User: The target is a phage tail assembly chaperone from Gemmata. Where does the minibinder sit on it?

Target: MTKDDVLRAARGKPVPFEFDGFTCLLRPLSYGERQELFAWGREHAQEQGSGLALQGRLVLMALCDETGVALLEPTDLNQFGGPLVDAIALEITRRNGLDGQGSGEPGKGQSPTTPS

Starting binder: MKIEKLREKAKEILKERGIKLTPDITANINFRVFFFYGDDDDDDDDDEEIERKAEAVVDVFLKDKGLAKEEEQ

Expert: It covers a mostly helical, hydrophobic patch including target Phe38, Leu54 and Leu98, bordered by loops and polar side chains. Every structure and outcome here is computed, with nothing measured. The starting binder is the first baseline, and mutations carry forward only when a design is predicted to beat the baseline.

User: Binder Arg32, in helix 2, touches target Gly51 and hydrogen-bonds to Gln55; binder Ala56, in helix 3, grazes target Gln46. How do arginine 32 to lysine and alanine 56 to serine alter the interaction?

Expert: The predicted interaction is diminished, with no reliable placement of the binder. Lysine may not reproduce arginine's hydrogen bonding, but either mutation could be responsible.

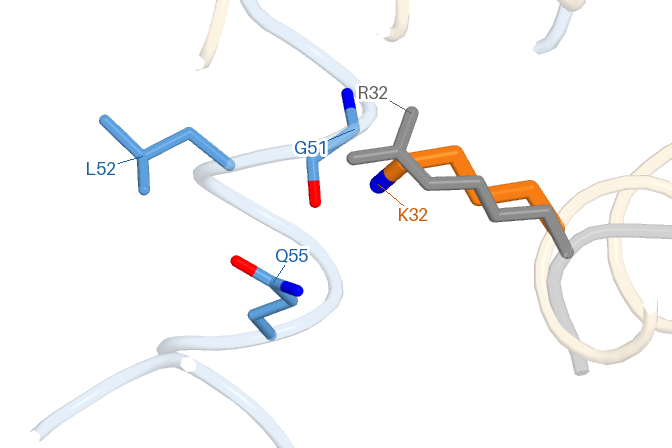
Arginine 32 to lysine near target Gly51 and Gln55, with the old side chain gray, the new orange and target residues blue. In every panel, a dashed line is a polar contact in that particular model; only those that persist from model to model count as bonds in the text.

User: Binder Met1 has no steady contact, while Phe35 in helix 2 rests against target Leu37, Phe38, Leu54 and Leu98. With only methionine 1 to leucine and phenylalanine 35 to threonine, would binding remain the same?

Expert: Yes, predicted binding is about the same. Leu1 stays uninvolved, and Thr35 keeps target Phe38 and Leu54, which may suffice. Binder Arg32 loses its hydrogen bond, and Asp39 its contact with target Phe38.

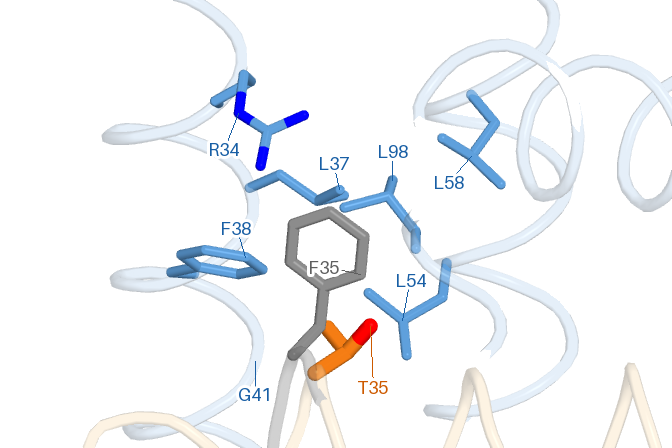
Phenylalanine 35 to threonine near target Leu37, Phe38, Leu54 and Leu98.

User: Binder Phe34, in helix 2, touches target Phe38 and Leu98. Rate phenylalanine 34 to histidine with methionine 1 to tyrosine: helps, hurts, or neutral?

Expert: Neutral, as modelled. His34 keeps both contacts, probably because its flat ring covers similar ground. Tyr1 finds no steady partner.

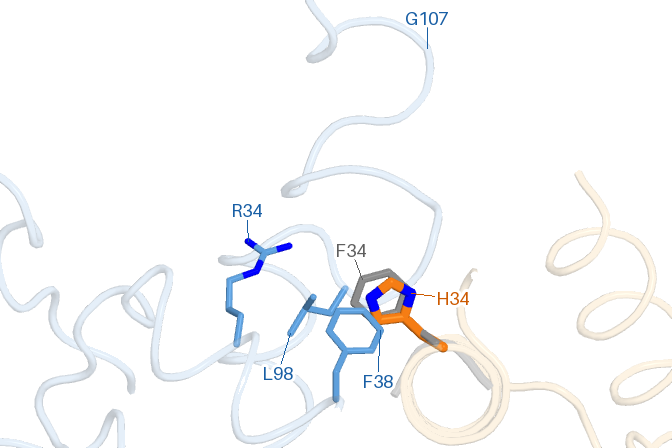
Phenylalanine 34 to histidine beside target Phe38 and Leu98.

User: In binder helix 2, Asp24 touches target Leu90, and Asn30 meets target Asp99 and Gly100, hydrogen-bonding to the former's backbone. Do aspartate 24 to glutamine and asparagine 30 to threonine make association less stable?

Expert: Yes, predicted association becomes less stable, and the new contacts are uncertain. The shorter threonine might miss that backbone, though its effect is not isolated.

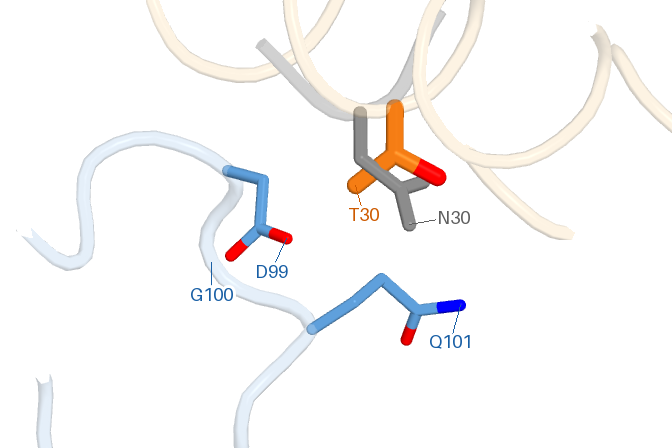
Asparagine 30 to threonine near target Asp99 and Gly100.

User: Binder Ala27, in helix 2, brushes target Leu90, Arg94 and Asp99. What's the effect of alanine 27 to tyrosine?

Expert: Negative, by prediction. No dependable complex emerges; a bulky ring probably lacks room where the methyl group fits.

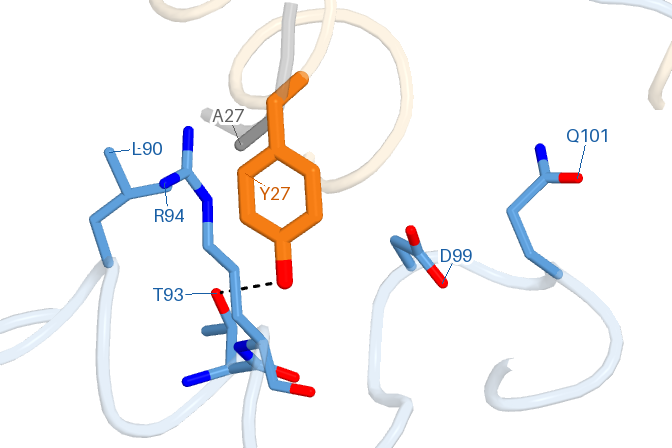
Alanine 27 to tyrosine near target Leu90, Arg94 and Asp99.

User: Return to binder Phe34, against target Phe38 and Leu98, and binder Ala56, near target Gln46. How do phenylalanine 34 to leucine and alanine 56 to tyrosine alter the interaction?

Expert: The computed interaction is essentially unaltered. Leu34 keeps both partners, suggesting a ring is unnecessary. Tyr56 lies against target Ala45 and Gln46 and hydrogen-bonds to their backbones, but binder Asp64 loses its bond to target Leu52, perhaps offsetting that.

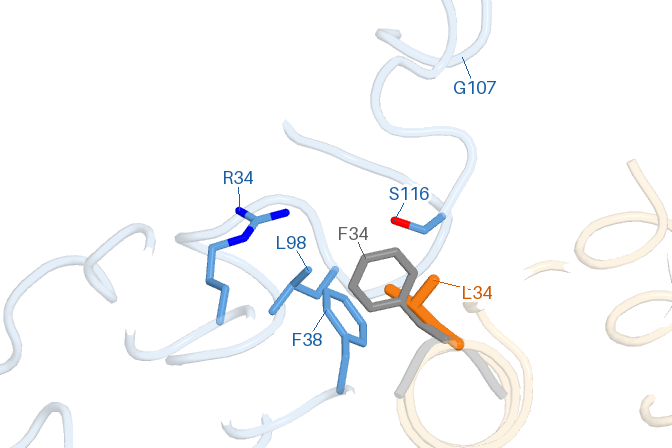
Phenylalanine 34 to leucine beside target Phe38 and Leu98.

User: Binder Phe31, in helix 2, contacts target Leu54, Gln55, Leu58 and Thr93. Binder loop residue Asp39 touches target Phe38 and forms a salt bridge with Arg42. With phenylalanine 31 to methionine and aspartate 39 to glycine, would binding remain the same?

Expert: No, predicted binding increases greatly, and this becomes the baseline. Met31 trades target Gln55 for Leu98, while Gly39 gives up the salt bridge. Binder Asn28 now hydrogen-bonds to target Gln55, and binder Phe36 reaches target His44. Flexible methionine may fit better among the leucines, and glycine may relax the loop; their contributions cannot be separated.

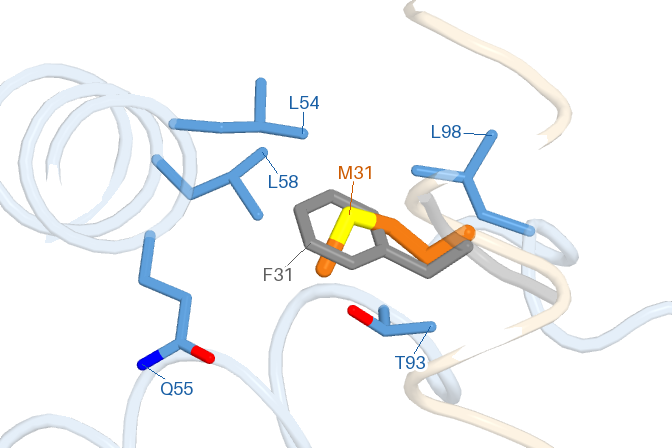
Phenylalanine 31 to methionine among target Leu54, Leu58, Thr93 and Leu98.

User: Binder Phe36, in helix 2, lies against target Gly41, His44, Ala45, Ser50, Gly51 and Leu54. Binder Val60, in helix 3, skims the target loop around Ser50. Rate phenylalanine 36 to valine with valine 60 to threonine.

Expert: The pair hurts predicted binding badly, leaving no trustworthy pose. Valine is probably too small to cover the ring's surface, although Thr60 may contribute.

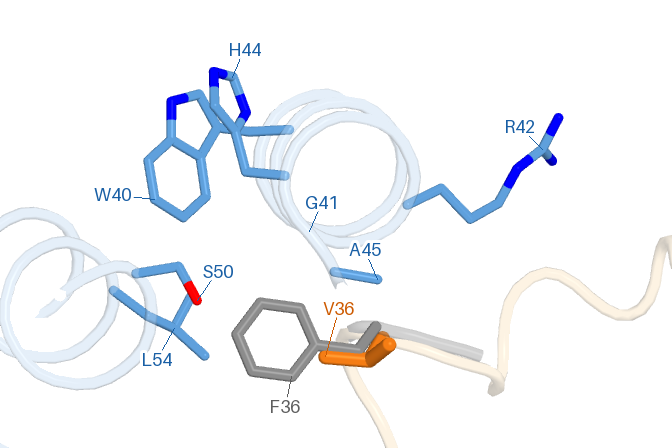
Phenylalanine 36 to valine near target Gly41, His44, Ala45 and Leu54.

User: Binder Asp24 touches target Leu90 and now forms a salt bridge with Arg94; binder Arg32 still meets target Gly51 and Gln55. Do aspartate 24 to asparagine and arginine 32 to tyrosine make association less stable?

Expert: Yes, far less stable in the prediction. Neutral Asn24 loses the bridge, and Tyr32 keeps target Gly51 without bonding to Gln55. Binder Met31 also shifts off target Leu54 and Leu58. The lost polar links may help align the helix.

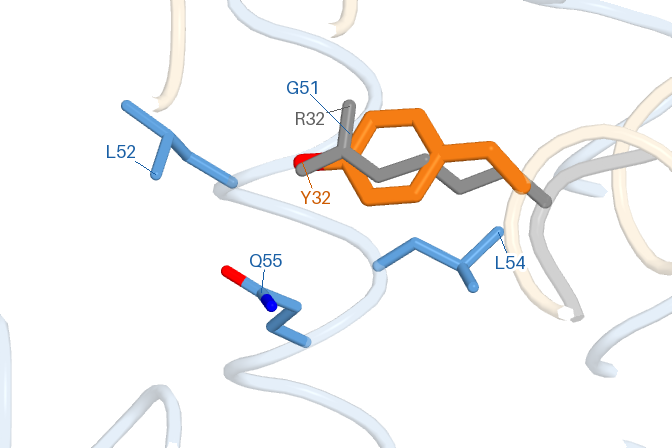
Arginine 32 to tyrosine near target Gly51 and Gln55.

User: Binder Phe36 covers the surface around target Gly41 and Gly51. Binder Asp64, in helix 3, touches target Leu52 and hydrogen-bonds to its backbone. What's the effect of phenylalanine 36 to tyrosine with aspartate 64 to serine?

Expert: Negative, and strongly so in the model. The binder's placement is uncertain. The added ring hydroxyl may crowd a close fit, or serine may fall short of the backbone.

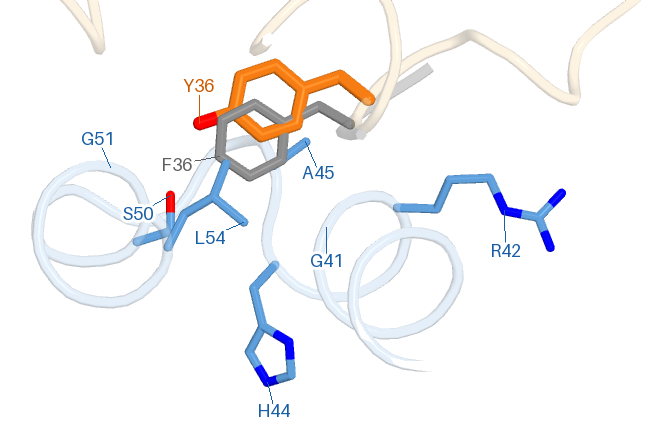
Phenylalanine 36 to tyrosine near target Gly41, Ala45 and Gly51.

User: Binder Phe61, in helix 3, has no steady target contact. State how phenylalanine 61 to leucine alters the interaction.

Expert: The predicted interaction is greatly diminished. Leu61 has no steady contact either, yet binder Asp24, Met31 and Arg32 lose their links to target Arg94, Leu58 and Gln55, respectively. The ring probably supports the binding helix from within the binder.

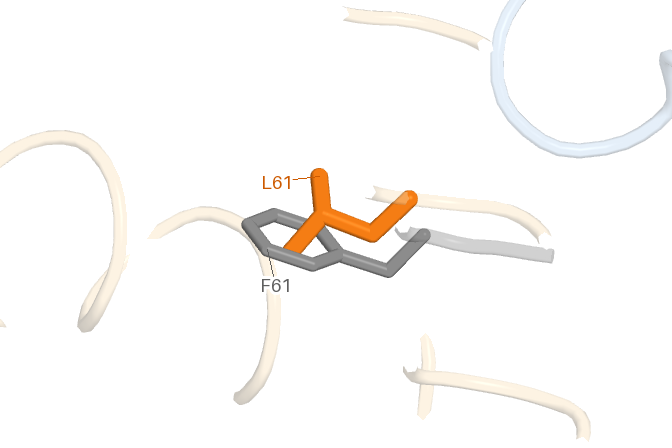
Phenylalanine 61 to leucine, with no target residue close enough to show.

User: Binder Asp64 holds the backbone of target Leu52. If aspartate 64 to glutamate were the only difference from the baseline, would binding remain the same?

Expert: No, it is predicted to increase, making this the baseline. Glu64 hydrogen-bonds to the backbones of target Gly49, Ser50, Gly51 and Leu52, and binder Lys65 gains a bond to target Gln55. The extra methylene likely brings the carboxylate to exposed amide groups at the start of a target helix, where negative charge is well suited.

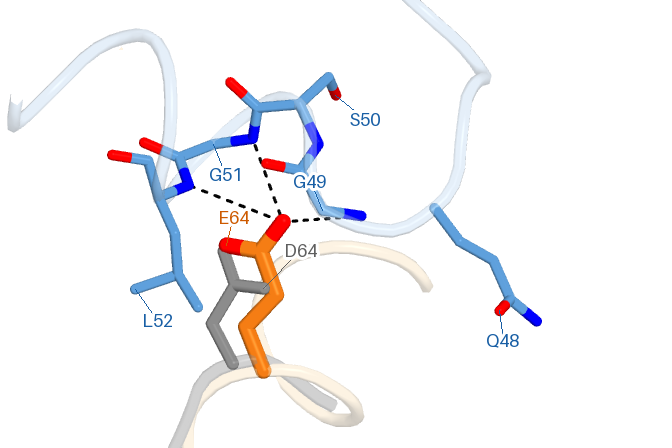
Aspartate 64 to glutamate beside target Gly49, Ser50, Gly51 and Leu52.

User: Binder Arg32 bonds to target Gln55, and binder Phe35 sits on the hydrophobic patch around target Phe38. Rate arginine 32 to glutamine with phenylalanine 35 to arginine.

Expert: This hurts modelled binding severely, and no reliable contacts can be read. Burying a charge among leucines is probably costly, though losing Arg32 could also matter.

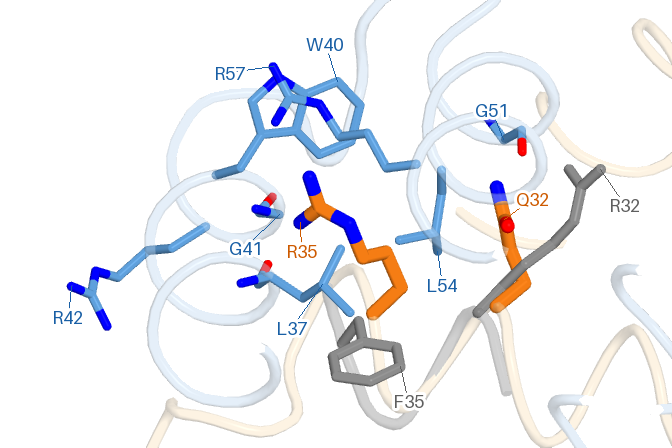
Phenylalanine 35 to arginine and arginine 32 to glutamine, overlaid on the baseline pose near target Leu37, Gly51 and Leu54.

User: Binder Met1 lacks a partner, and Val60 only skims the target stretch from Ala45 to Gly51. Do methionine 1 to serine and valine 60 to lysine make association less stable?

Expert: No, predicted association becomes more stable, and both mutations join the baseline. Ser1 remains uninvolved, while Lys60 hydrogen-bonds to target Ser50 and the backbones of Ala45 and Glu47. A long side chain offering an amine to loop carbonyls is a plausible explanation, though neither mutation appears alone.

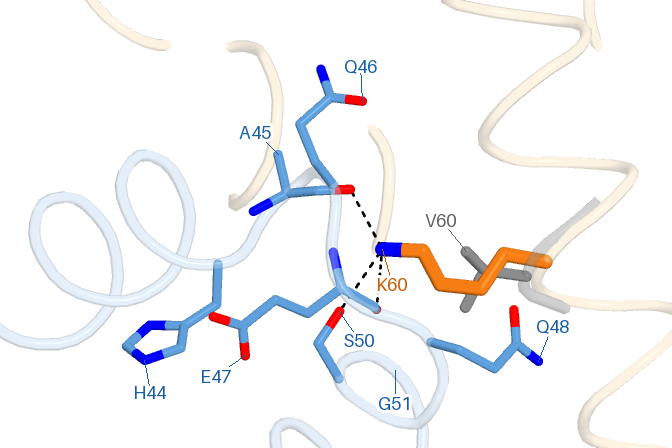
Valine 60 to lysine beside target Ala45, Glu47 and Ser50.

User: Binder Asp24 pairs with target Arg94, and binder Asn28, a turn along helix 2, bonds to target Gln55. What's the effect of aspartate 24 to arginine with asparagine 28 to leucine?

Expert: Negative, as computed. Both polar links disappear. Leu28 settles against target Asp86 and Leu90, but binder Arg7 and Asn30 lose their bonds to the target backbone. Arg24 may repel target Arg94, and the added packing apparently does not compensate.

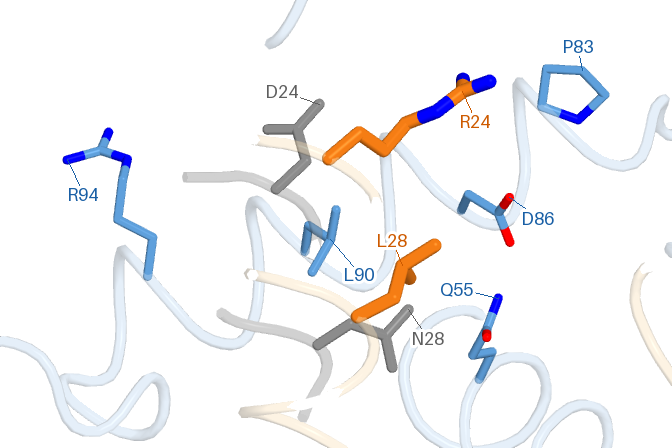
Aspartate 24 to arginine and asparagine 28 to leucine near target Gln55, Asp86, Leu90 and Arg94.

User: Binder Asp24 meets target Leu90 and Arg94, while binder Ala27 now rests on target Asp99. How do aspartate 24 to leucine and alanine 27 to glycine alter the interaction?

Expert: The predicted interaction is sharply diminished. Both new residues only graze the target, and binder Asn28 and Met31 lose target Gln55 and Leu98, respectively. Leucine cannot form the salt bridge, and glycine may loosen the helix.

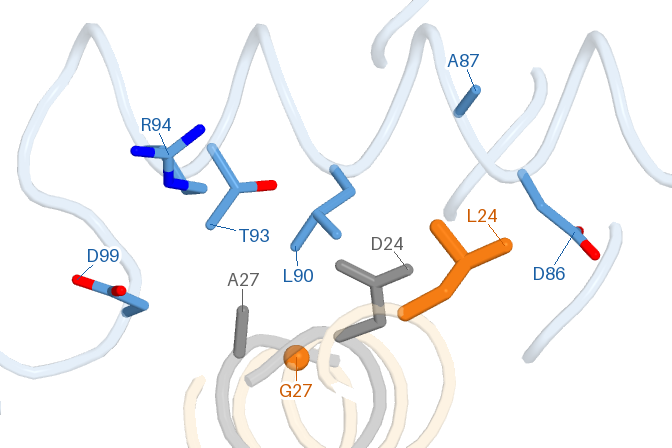
Aspartate 24 to leucine and alanine 27 to glycine near target Leu90, Arg94 and Asp99.

User: Binder Lys5, in helix 1, and Asp41, in a loop, lack steady target contacts. With lysine 5 to arginine and aspartate 41 to glutamate, would binding remain the same?

Expert: Yes, it is expected to stay about the same. Neither residue gains a partner and both keep their charge, which likely explains it.

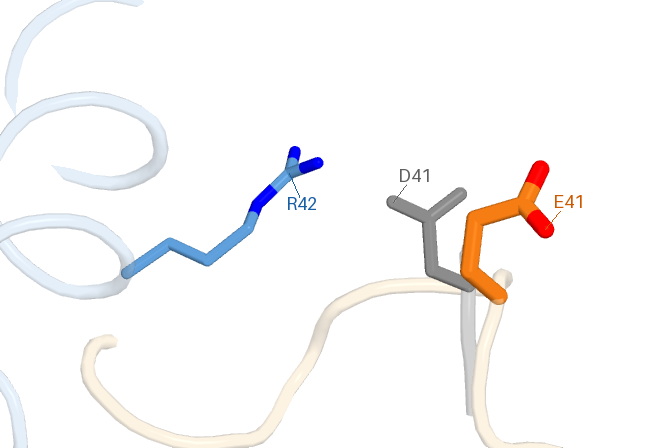
Aspartate 41 to glutamate near target Arg42.

User: Binder Arg7, in helix 1, hydrogen-bonds to the backbone of target Leu98. Rate arginine 7 to lysine.

Expert: It hurts predicted binding. Lys7 loses that bond and merely brushes target Gly100, while binder Met31 stops packing against target Leu98. Arginine's longer reach and broad guanidinium group probably matter here.

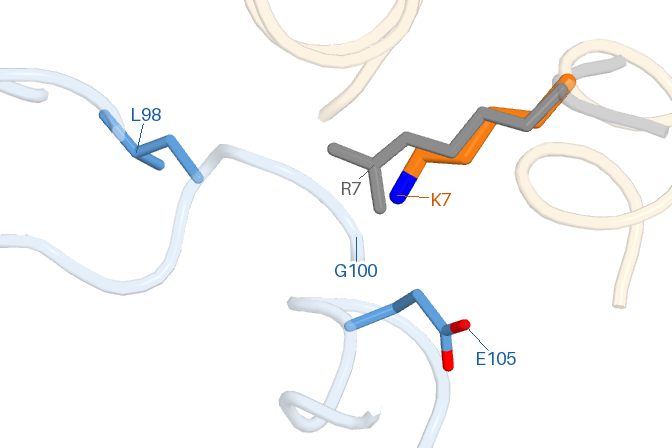
Arginine 7 to lysine near target Leu98 and Gly100.

User: Which design is best overall?

Expert: The one carrying Ser1, Met31, Gly39, Lys60 and Glu64, which is predicted to bind far better than the start and has a confidently modelled interface.

Final binder: SKIEKLREKAKEILKERGIKLTPDITANINMRVFFFYGGDDDDDDDDEEIERKAEAVVDKFLKEKGLAKEEEQ

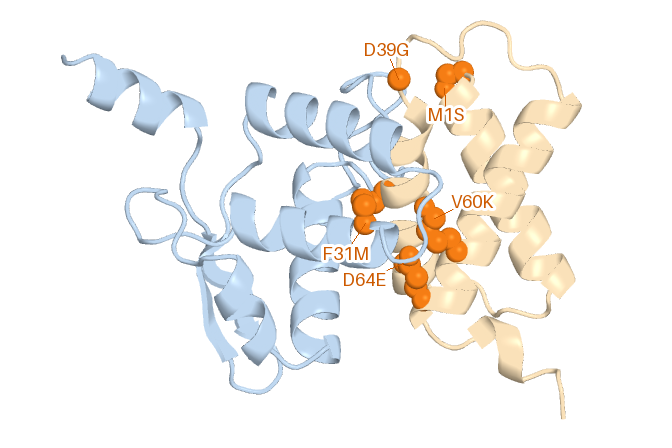
The final complex, with the target pale blue, the binder pale orange and side chains that differ from the start as orange spheres.

User: What does this target want from a binder?

Expert: The predictions favor a hydrophobic face on binder helix 2, with flexible Met31 among the target's leucines and Phe36 against target Gly41 and Gly51. Binder position 34 tolerates leucine or histidine, and 35 tolerates threonine.

Around that face, they favor polar side chains that reach the target backbone: binder Glu64 and Lys60 around target Ser50, and binder Arg7 and Asn30 at target Leu98 and Asp99. They also favor keeping binder Asp24 opposite target Arg94, and binder Asn28 and Arg32 beside target Gln55, though that evidence comes from paired mutations.

They argue against a bulky ring at binder position 27, shortening Arg7, or shrinking Phe61 behind the interface. Less certainly, they also disfavor glycine at 27, a positive charge at 35, and valine or tyrosine at 36.